User: How does a small helical binder grip a surface where arginines and glutamates sit among polar groups and exposed leucines? The target is HpaR, the homoprotocatechuate degradation operon regulator from Alcaligenaceae.

Target sequence: MADAFQHTNLPHLLLHARETLMVRFRPVLAEEGLSEQQWRVLRHLYDIDILDAAGLASSCQVLAPSLTRMLRSLEAAGLIERKPDPDDLRRQMISLSVNGRALVQKLSPKIEAIYQVLEQRIGKDRLDHLYKEIHAMLALLERAERD

Starting minibinder: STNKEKAAYYLYKYKYYDAKADKAFQEALASSDGEEKSALYTKTGFLDDIAERYYYKYEYYYMNM

The two are predicted to dock like this:
């Protein structure tokens, strides 16, 4: 009997895995009135320090209409700052404010507690290996497209 | 339902929640009450999350049509 597919549907498996993880994080974020996408942006800015809107859209996998609304919302809440790029005044550079950094730091212990539970259930070595394989996959696929 | 019908349904749901997010956002911009404005921005964010989940479902079925 011929099988139409030799491979598991990998994009669907990844979507399922992502959702399974996010179910654990959403309640912690919701306590602070944060959407999942807002957290992706705030956490990324905490890690990278400063970036423009195009960089945030691509780095955080956020749809453009949502990013536009989100940046205004975060700015109005005093969590981010915008500054013109001195070399291109049409370009806005975005960074965490003092209050934005404080919010990420406030959430950090709760976020880390979730990761500790994940490590207990999955195993730290297995989880570390998973990070490594996902990064390697992305690097290989993104390098080929640039070439 | 076929994958084509599911893709159309989830695209409709994405557009619906994206429009709701934009409506809440425009209401936030127009509000002069700080508590109302903050609540509307929070609502906008959660509606954007719902829209994103429908967008991913649409992409899945679109790619499998």
């Amino acid at each position: 009997m011929a099988d139409a597919f030799q491979h598991t549907n990998l994009p669907h498996l990844l979507l399922h895995a992502r959702e399974t993880l996010m179910v654990r994080f959403r309640p912690v974020l919701a306590e602070e009135g944060l959407s999942e996408q807002q957290w992706r942006v705030l956490r990324h800015l905490y890690d990278i320090d400063i970036l423009d809107a195009a960089g945030l859209a691509s780095s955080c996998q956020v749809l453009a209409p949502s990013l536009t609304r989100m940046l205004r919302s975060l700015e109005a809440a005093g969590l981010i700052e915008r500054k013109p790029d001195p070399d291109d005044l049409r370009r806005q550079m975005i960074s965490l404010s003092v209050n934005g950094r404080a919010l990420v730091q406030k959430l950090s212990p709760k976020i880390e507690a979730i990761y500790q539970v994940l490590e207990q259930r999955i195993g730290k070595d297995r989880l570390d290996h998973l990070y490594k394989e996902i990064h390697a996959m992305l690097a290989l696929l993104e390098r080929a497209e640039r070439d | 339902s076929t994958n084509k019908e599911k893709a159309a349904y989830y695209l409709y749901k994405y557009k619906y929640y994206d429009a709701k997010a934009d409506k809440a956002f425009q209401e936030a911009l127009a509000s002069s009450d700080g508590e109302e404005k903050s609540a509307l921005y929070t609502k906008t964010g959660f509606l954007d999350d719902i829209a994103e989940r429908y967008y991913y479902k649409y992409e899945y079925y679109y790619m499998n049509m």

Model: It has to cover the greasy spots while compensating the polar groups it takes out of water. All structures and binding effects here come from computer models and their evaluation, with nothing measured. Each step is compared with the template, the best design so far. Replaced residues are always the binder's, and the partners they touch are the target's.

User: What does D22->Y + D49->Y + Y56->I do? D22 pairs with target R69, D49 hydrogen-bonds to Q37 and the backbone of E36 and Q37, and Y56 rests on L15.

Model: The design is predicted to bind far more weakly, and no reliable pose emerges. Losing two carboxylates with polar partners is a plausible cause, though the three effects cannot be separated.

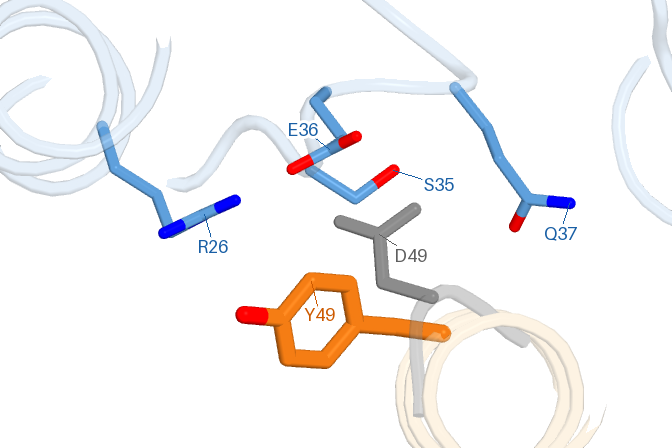
Binder D49->Y is shown with target R26, S35, E36 and Q37, with the old side chain gray, the new one orange and target residues blue. These views use one predicted model apiece and draw its polar contacts as dashes; the text counts only contacts that most of the models share.

User: And E52->Q + Y55->K + N64->L? E52 forms salt bridges with target R18 and R40, Y55 lies against L63, and N64 grazes N9.

Model: The modelled interaction gets weaker. Q52 trades the salt bridges for hydrogen bonds to Q37, R40 and the Q61 backbone, and L64 remains peripheral. K55 still meets L63, but probably covers it less well than a ring.

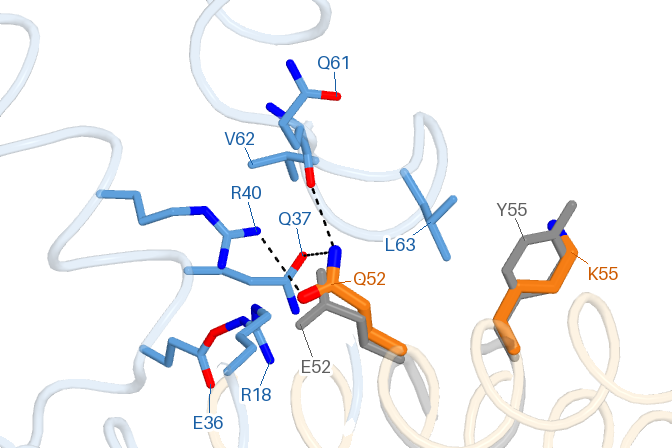
Binder E52->Q + Y55->K appears with target R18, Q37, R40, Q61 and L63.

User: What about D18->Q + L29->I + F46->Y? D18 pairs with target R69, L29 brushes R72, and F46 nestles against A30, G33, L34 and S35.

Model: This scores below the template. Q18 hydrogen-bonds to R69 and touches P65, while I29 stays marginal. Y46 only skims S35, suggesting that its hydroxyl fits this patch poorly.

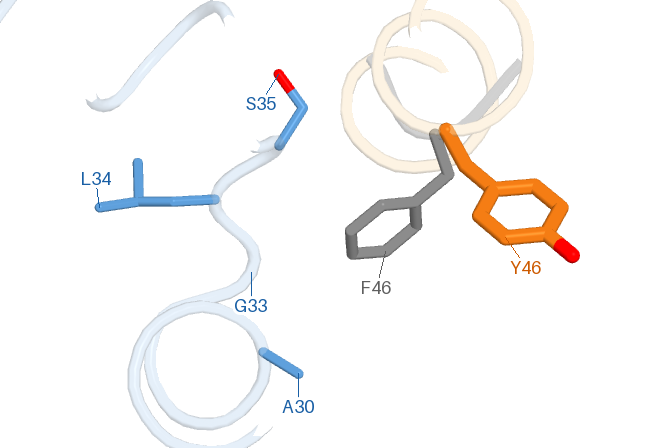
Binder F46->Y is drawn beside target A30, G33, L34 and S35.

User: How does A21->E + G45->T + D49->Q fare? A21 and G45 lightly touch target R69 and S35, respectively, and D49 holds the E36 and Q37 backbone.

Model: The modelled interface deteriorates sharply, leaving the binder's placement uncertain. Enlarging two small residues may cause crowding, and glutamine may not reproduce aspartate's hydrogen bonds.

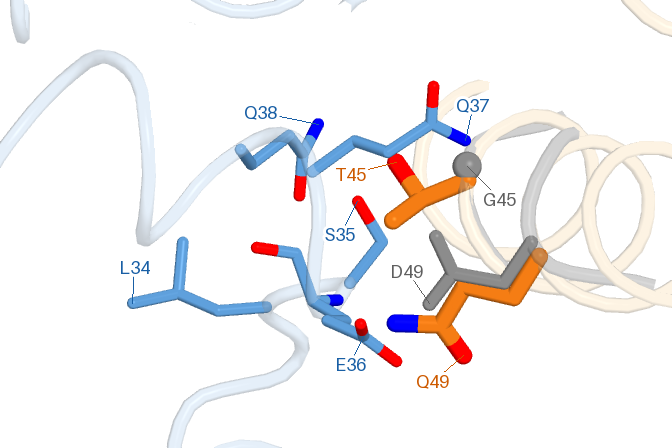
Binder D49->Q + G45->T, overlaid on the earlier pose, is shown with target S35, E36, Q37 and Q38.

User: Suppose the replacements are just D18->Q + A21->E, at the salt bridge to target R69 and the alanine grazing it?

Model: The pair is predicted to be very damaging, with no trustworthy pose. Both failed designs containing E21 lose their pose, whereas Q18 previously kept one, so position 21 may lack room for glutamate.

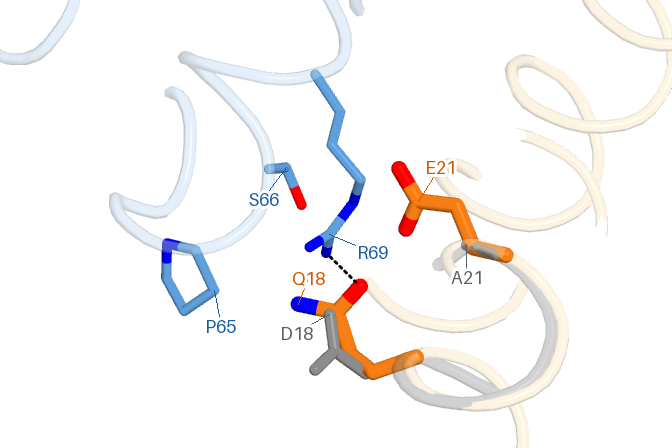
Binder D18->Q + A21->E appears near target P65, S66 and R69.

User: What happens with E52->R + N64->L? E52 bridges to target R18 and R40 but lies near acidic E36, and N64 hardly reaches N9.

Model: It is predicted to be tolerated, scoring about level, and the template stays. R52 approaches the like-charged R40, but leans on Q37 and L63 and hydrogen-bonds to the Q61 backbone. L64 remains peripheral. The old salt bridges seem dispensable when other contacts take over.

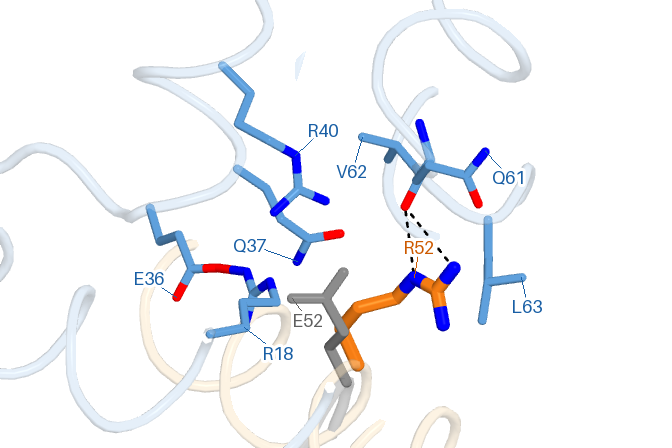
Binder E52->R is shown among target R18, E36, Q37, R40, Q61 and L63.

User: And D48->E + E52->L? D48 bonds with target Q37, S66 and R69, while E52 has its arginine partners.

Model: Predicted binding is weaker. E48 keeps the R69 salt bridge but loses the S66 hydrogen bond, and L52 touches Q37 and L63 without any polar bond. Either loss could contribute.

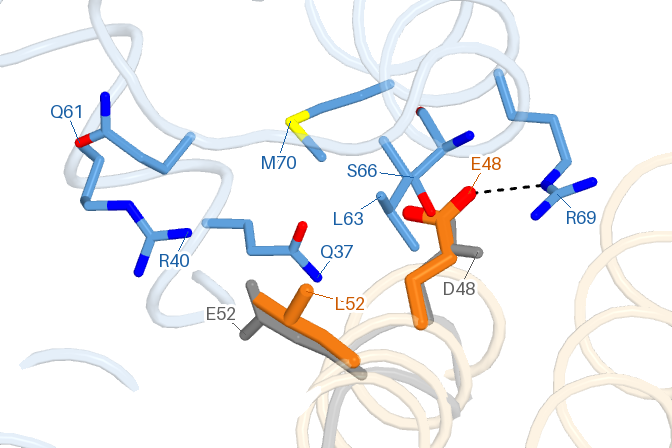
Binder D48->E + E52->L is drawn with target Q37, R40, L63, S66 and R69.

User: What about Y41->R + F46->Y? Y41 covers target S73 and A76, and F46 covers A30 and G33 through S35.

Model: The modelled interface deteriorates. R41 keeps the same neighbors, but Y46 contacts only S35. That repeated loss of packing makes the tyrosine a likely contributor.

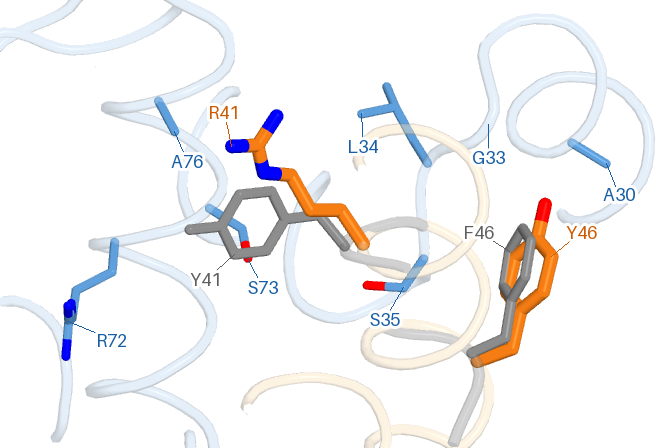
Binder F46->Y + Y41->R appears with target A30, G33, L34, S35, S73 and A76.

User: How about R53->Y + Y55->L? R53 sits near the like-charged target R26, and Y55 lies on L63.

Model: This design is predicted to bind more weakly. Y53 removes the repulsion but merely brushes E19. L55 still touches L63, so the contacts offer no clear explanation, though an aromatic face may matter there.

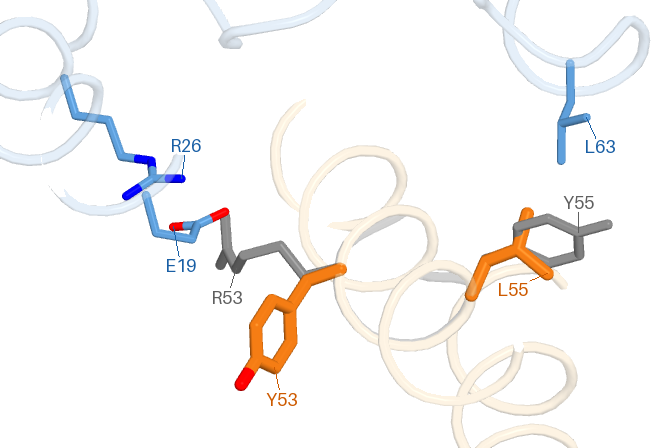
Binder R53->Y + Y55->L is shown with target E19, R26 and L63.

User: What does D18->N + R53->E + Y60->M do? D18 pairs with target R69, R53 faces R26, and Y60 hydrogen-bonds to N9 and rests on H12.

Model: It scores above the template and takes its place. N18 hydrogen-bonds to R69, E53 forms a salt bridge with R26 despite nearby E19, and M60 lies against H12 and L15. Turning repulsion into attraction and adding nonpolar contact could both help.

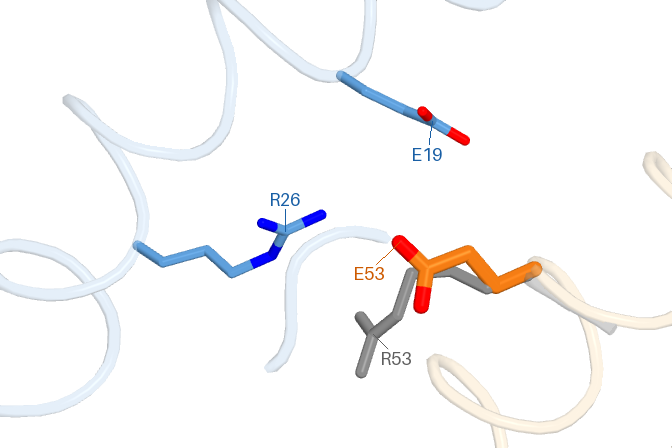
Binder R53->E is drawn with target E19 and R26.

User: And F25->W + Y41->H + T42->H? F25 lies along target R69 and R72, Y41 on S73 and A76, and T42 on G33.

Model: The modelled interaction gets much weaker, and no dependable pose remains. Tryptophan may be too bulky, or the histidines may pack poorly.

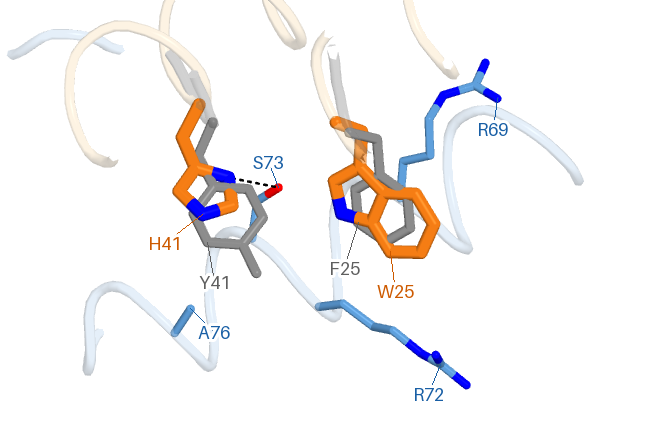
Binder Y41->H + F25->W appears beside target R69, R72, S73 and A76.

User: What about N18->E + T44->W + Y56->Q? N18 and T44 both contact target R69, and Y56 touches L15.

Model: It scores far below the template, without a credible pose. Two longer side chains might crowd R69, while glutamine gives up an aromatic surface.

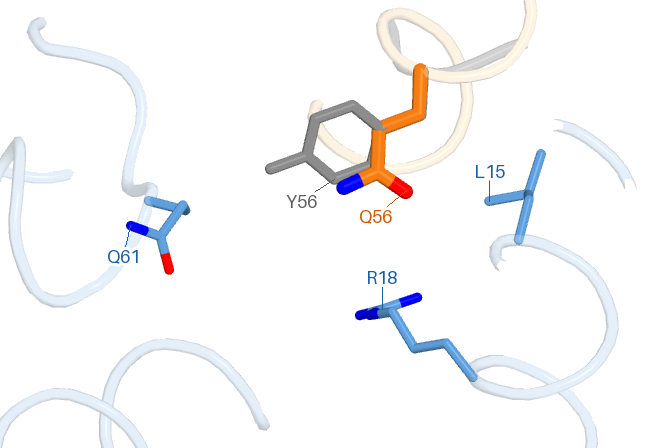
Binder Y56->Q, overlaid on the earlier pose, is shown with target L15, R18 and Q61.

User: How does L29->E + E52->D + Y55->W fare? L29 touches target R72, E52 bridges to R18 and R40, and Y55 covers L63.

Model: The modelled interface improves, making this the template. E29 adds a salt bridge to R72, and W55 sets a broader ring on L63. D52 leaves the arginines, hydrogen-bonding to Q37 and S66 and touching L63. Together these apparently outweigh the lost salt bridges and a lost backbone hydrogen bond between binder D48 and target Q37.

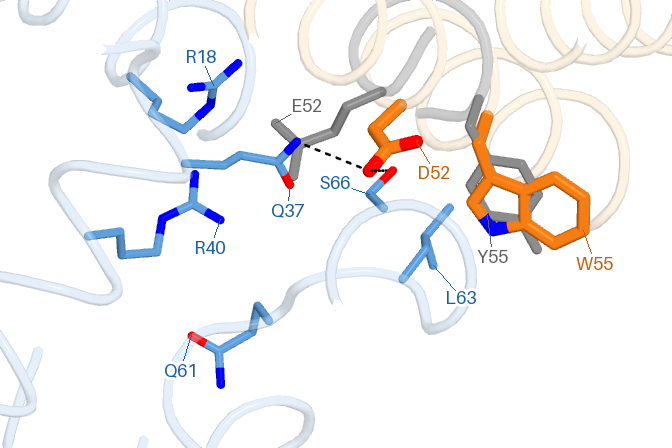
Binder E52->D + Y55->W is drawn with target R18, Q37, R40, L63 and S66.

User: And D22->T + D49->S + E53->D? D22 pairs with target R69, D49 bonds to E36 and Q37, and E53 now pairs with R18.

Model: This is predicted to be highly damaging. T22 has only a hydrogen bond to R69, S49 scarcely reaches its neighbors, and D53 loses R18 while staying near acidic E19 and E36. Binder T42 also leaves G33. The loss of so many polar bonds probably explains the drop.

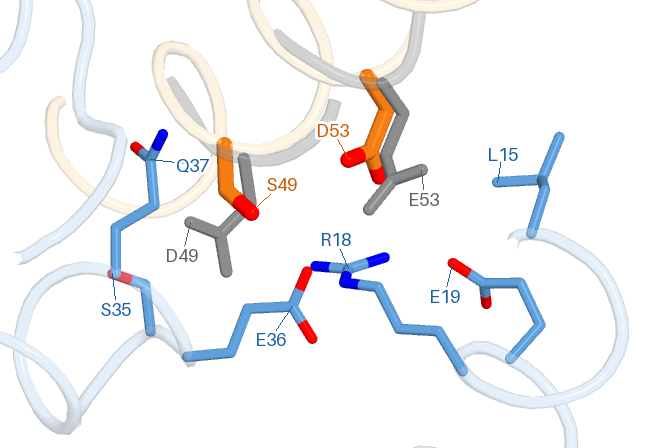
Binder D49->S + E53->D appears with target R18, E19, S35, E36 and Q37.

User: What about F25->W + D48->E + W55->I? F25 rests on target R69 and R72, D48 bonds to S66 and R69, and W55 covers L63.

Model: Predicted binding is far weaker, and the pose is unresolved. Each replacement echoes an earlier setback, with more bulk at 25, a longer acid at 48 and no ring at 55, so none can be singled out.

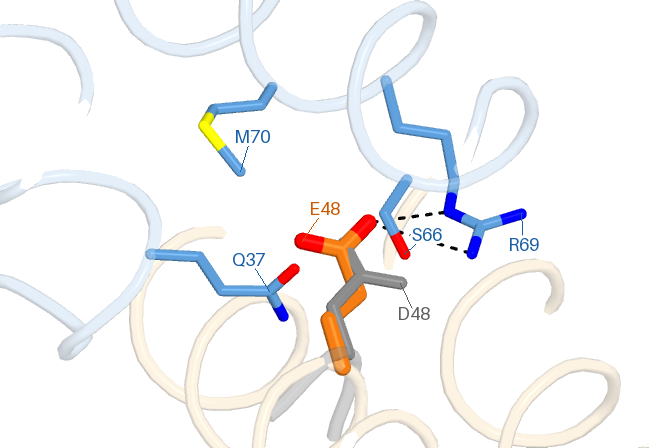
Binder D48->E is shown with target Q37, S66, R69 and M70.

User: What happens with E29->D + F46->H? E29 lies against target R72 and pairs with it, and F46 sits on A30, L34 and S35.

Model: The modelled interaction gets weaker. D29 keeps the salt bridge without the packing, H46 just grazes S35, and binder D48 loses its hydrogen bond to S66. As with tyrosine, a more polar ring seems ill suited to position 46.

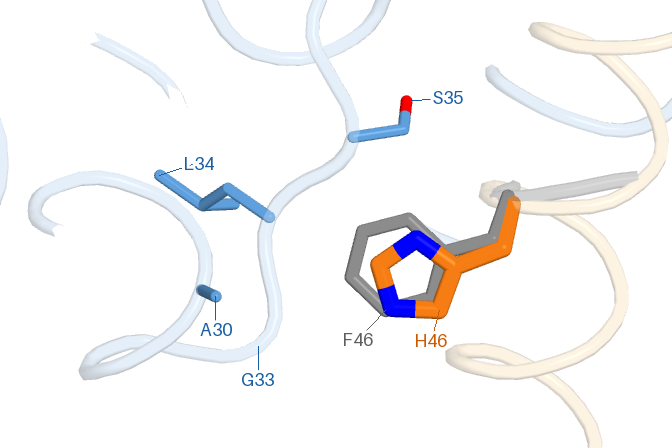
Binder F46->H is drawn beside target A30, G33, L34 and S35.

User: And Y14->V + G45->H + D49->L? Y14 touches target L63, G45 skims S35 and Q38, and D49 bonds to the E36 and Q37 backbone.

Model: It scores far below the template, with no convincing pose. Leucine's side chain cannot accept hydrogen bonds, histidine may not fit where glycine sits, and valine offers L63 less cover. Any of these could matter.

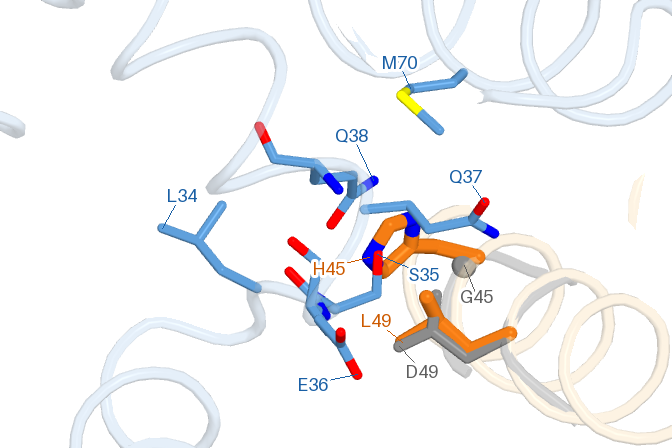
Binder D49->L + G45->H, overlaid on the earlier pose, appears with target S35, E36, Q37 and Q38.

User: How about T42->I + Y56->W? T42 rests on target G33, and Y56 now hydrogen-bonds to the Q61 backbone.

Model: The design is predicted to bind more tightly and becomes the template. I42 keeps the G33 contact, while W56 gives up the hydrogen bond and joins binder Y14 and W55 around L63. Better burial of nonpolar surface is a likely reason, with either replacement possibly contributing.

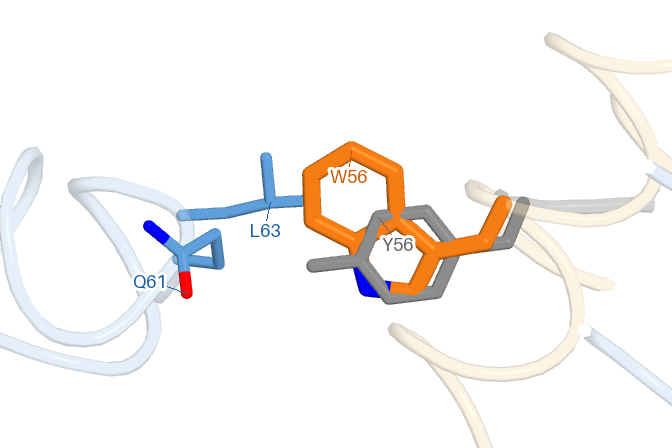
Binder Y56->W is shown with target Q61 and L63.

User: Which design is best overall?

Model: This template, which scores far above the start and has a confidently modelled interface. It carries D18->N + L29->E + T42->I + E52->D + R53->E + Y55->W + Y56->W + Y60->M.

Final sequence: STNKEKAAYYLYKYKYYNAKADKAFQEAEASSDGEEKSALYIKTGFLDDIADEYWWKYEMYYMNM

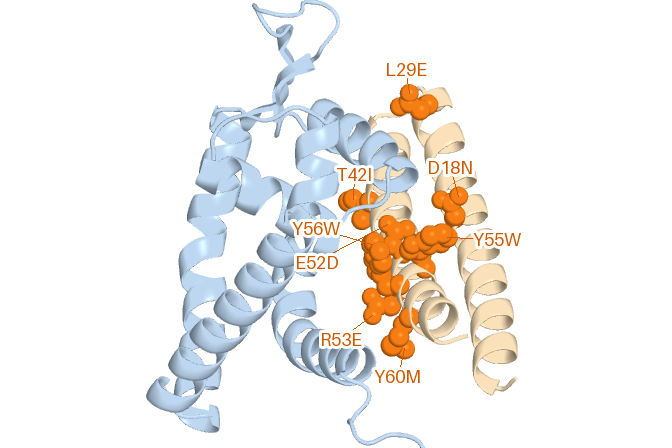
The final complex shows the target in pale blue and the binder in pale orange, with side chains that differ from the start as orange spheres.

User: So what does this target want from a binder?

Model: The predictions favor aromatic cover for target L63 from binder Y14, W55 and W56. They also favor nonpolar packing by F46 on A30, L34 and S35, by I42 on G33, and by M60 on P11, H12 and L15, with Y41 over S73 and A76.

Target arginines suit complementary partners: binder N18, D22 and D48 around R69, E29 at R72 and E53 at R18, with F25 lying along R69 and R72. Short acids at binder 48, 49 and 52 hydrogen-bond to the target's E36 backbone, Q37 and S66. Every design lacking D49 scores far lower.

The predictions argue against enlarging binder A21, F25 or G45, lengthening D48, shortening E29 or E53, putting polar rings at 46, and removing the rings at 55 or 56. Since replacements always come in groups, these preferences are inferences, best supported where the pattern recurs.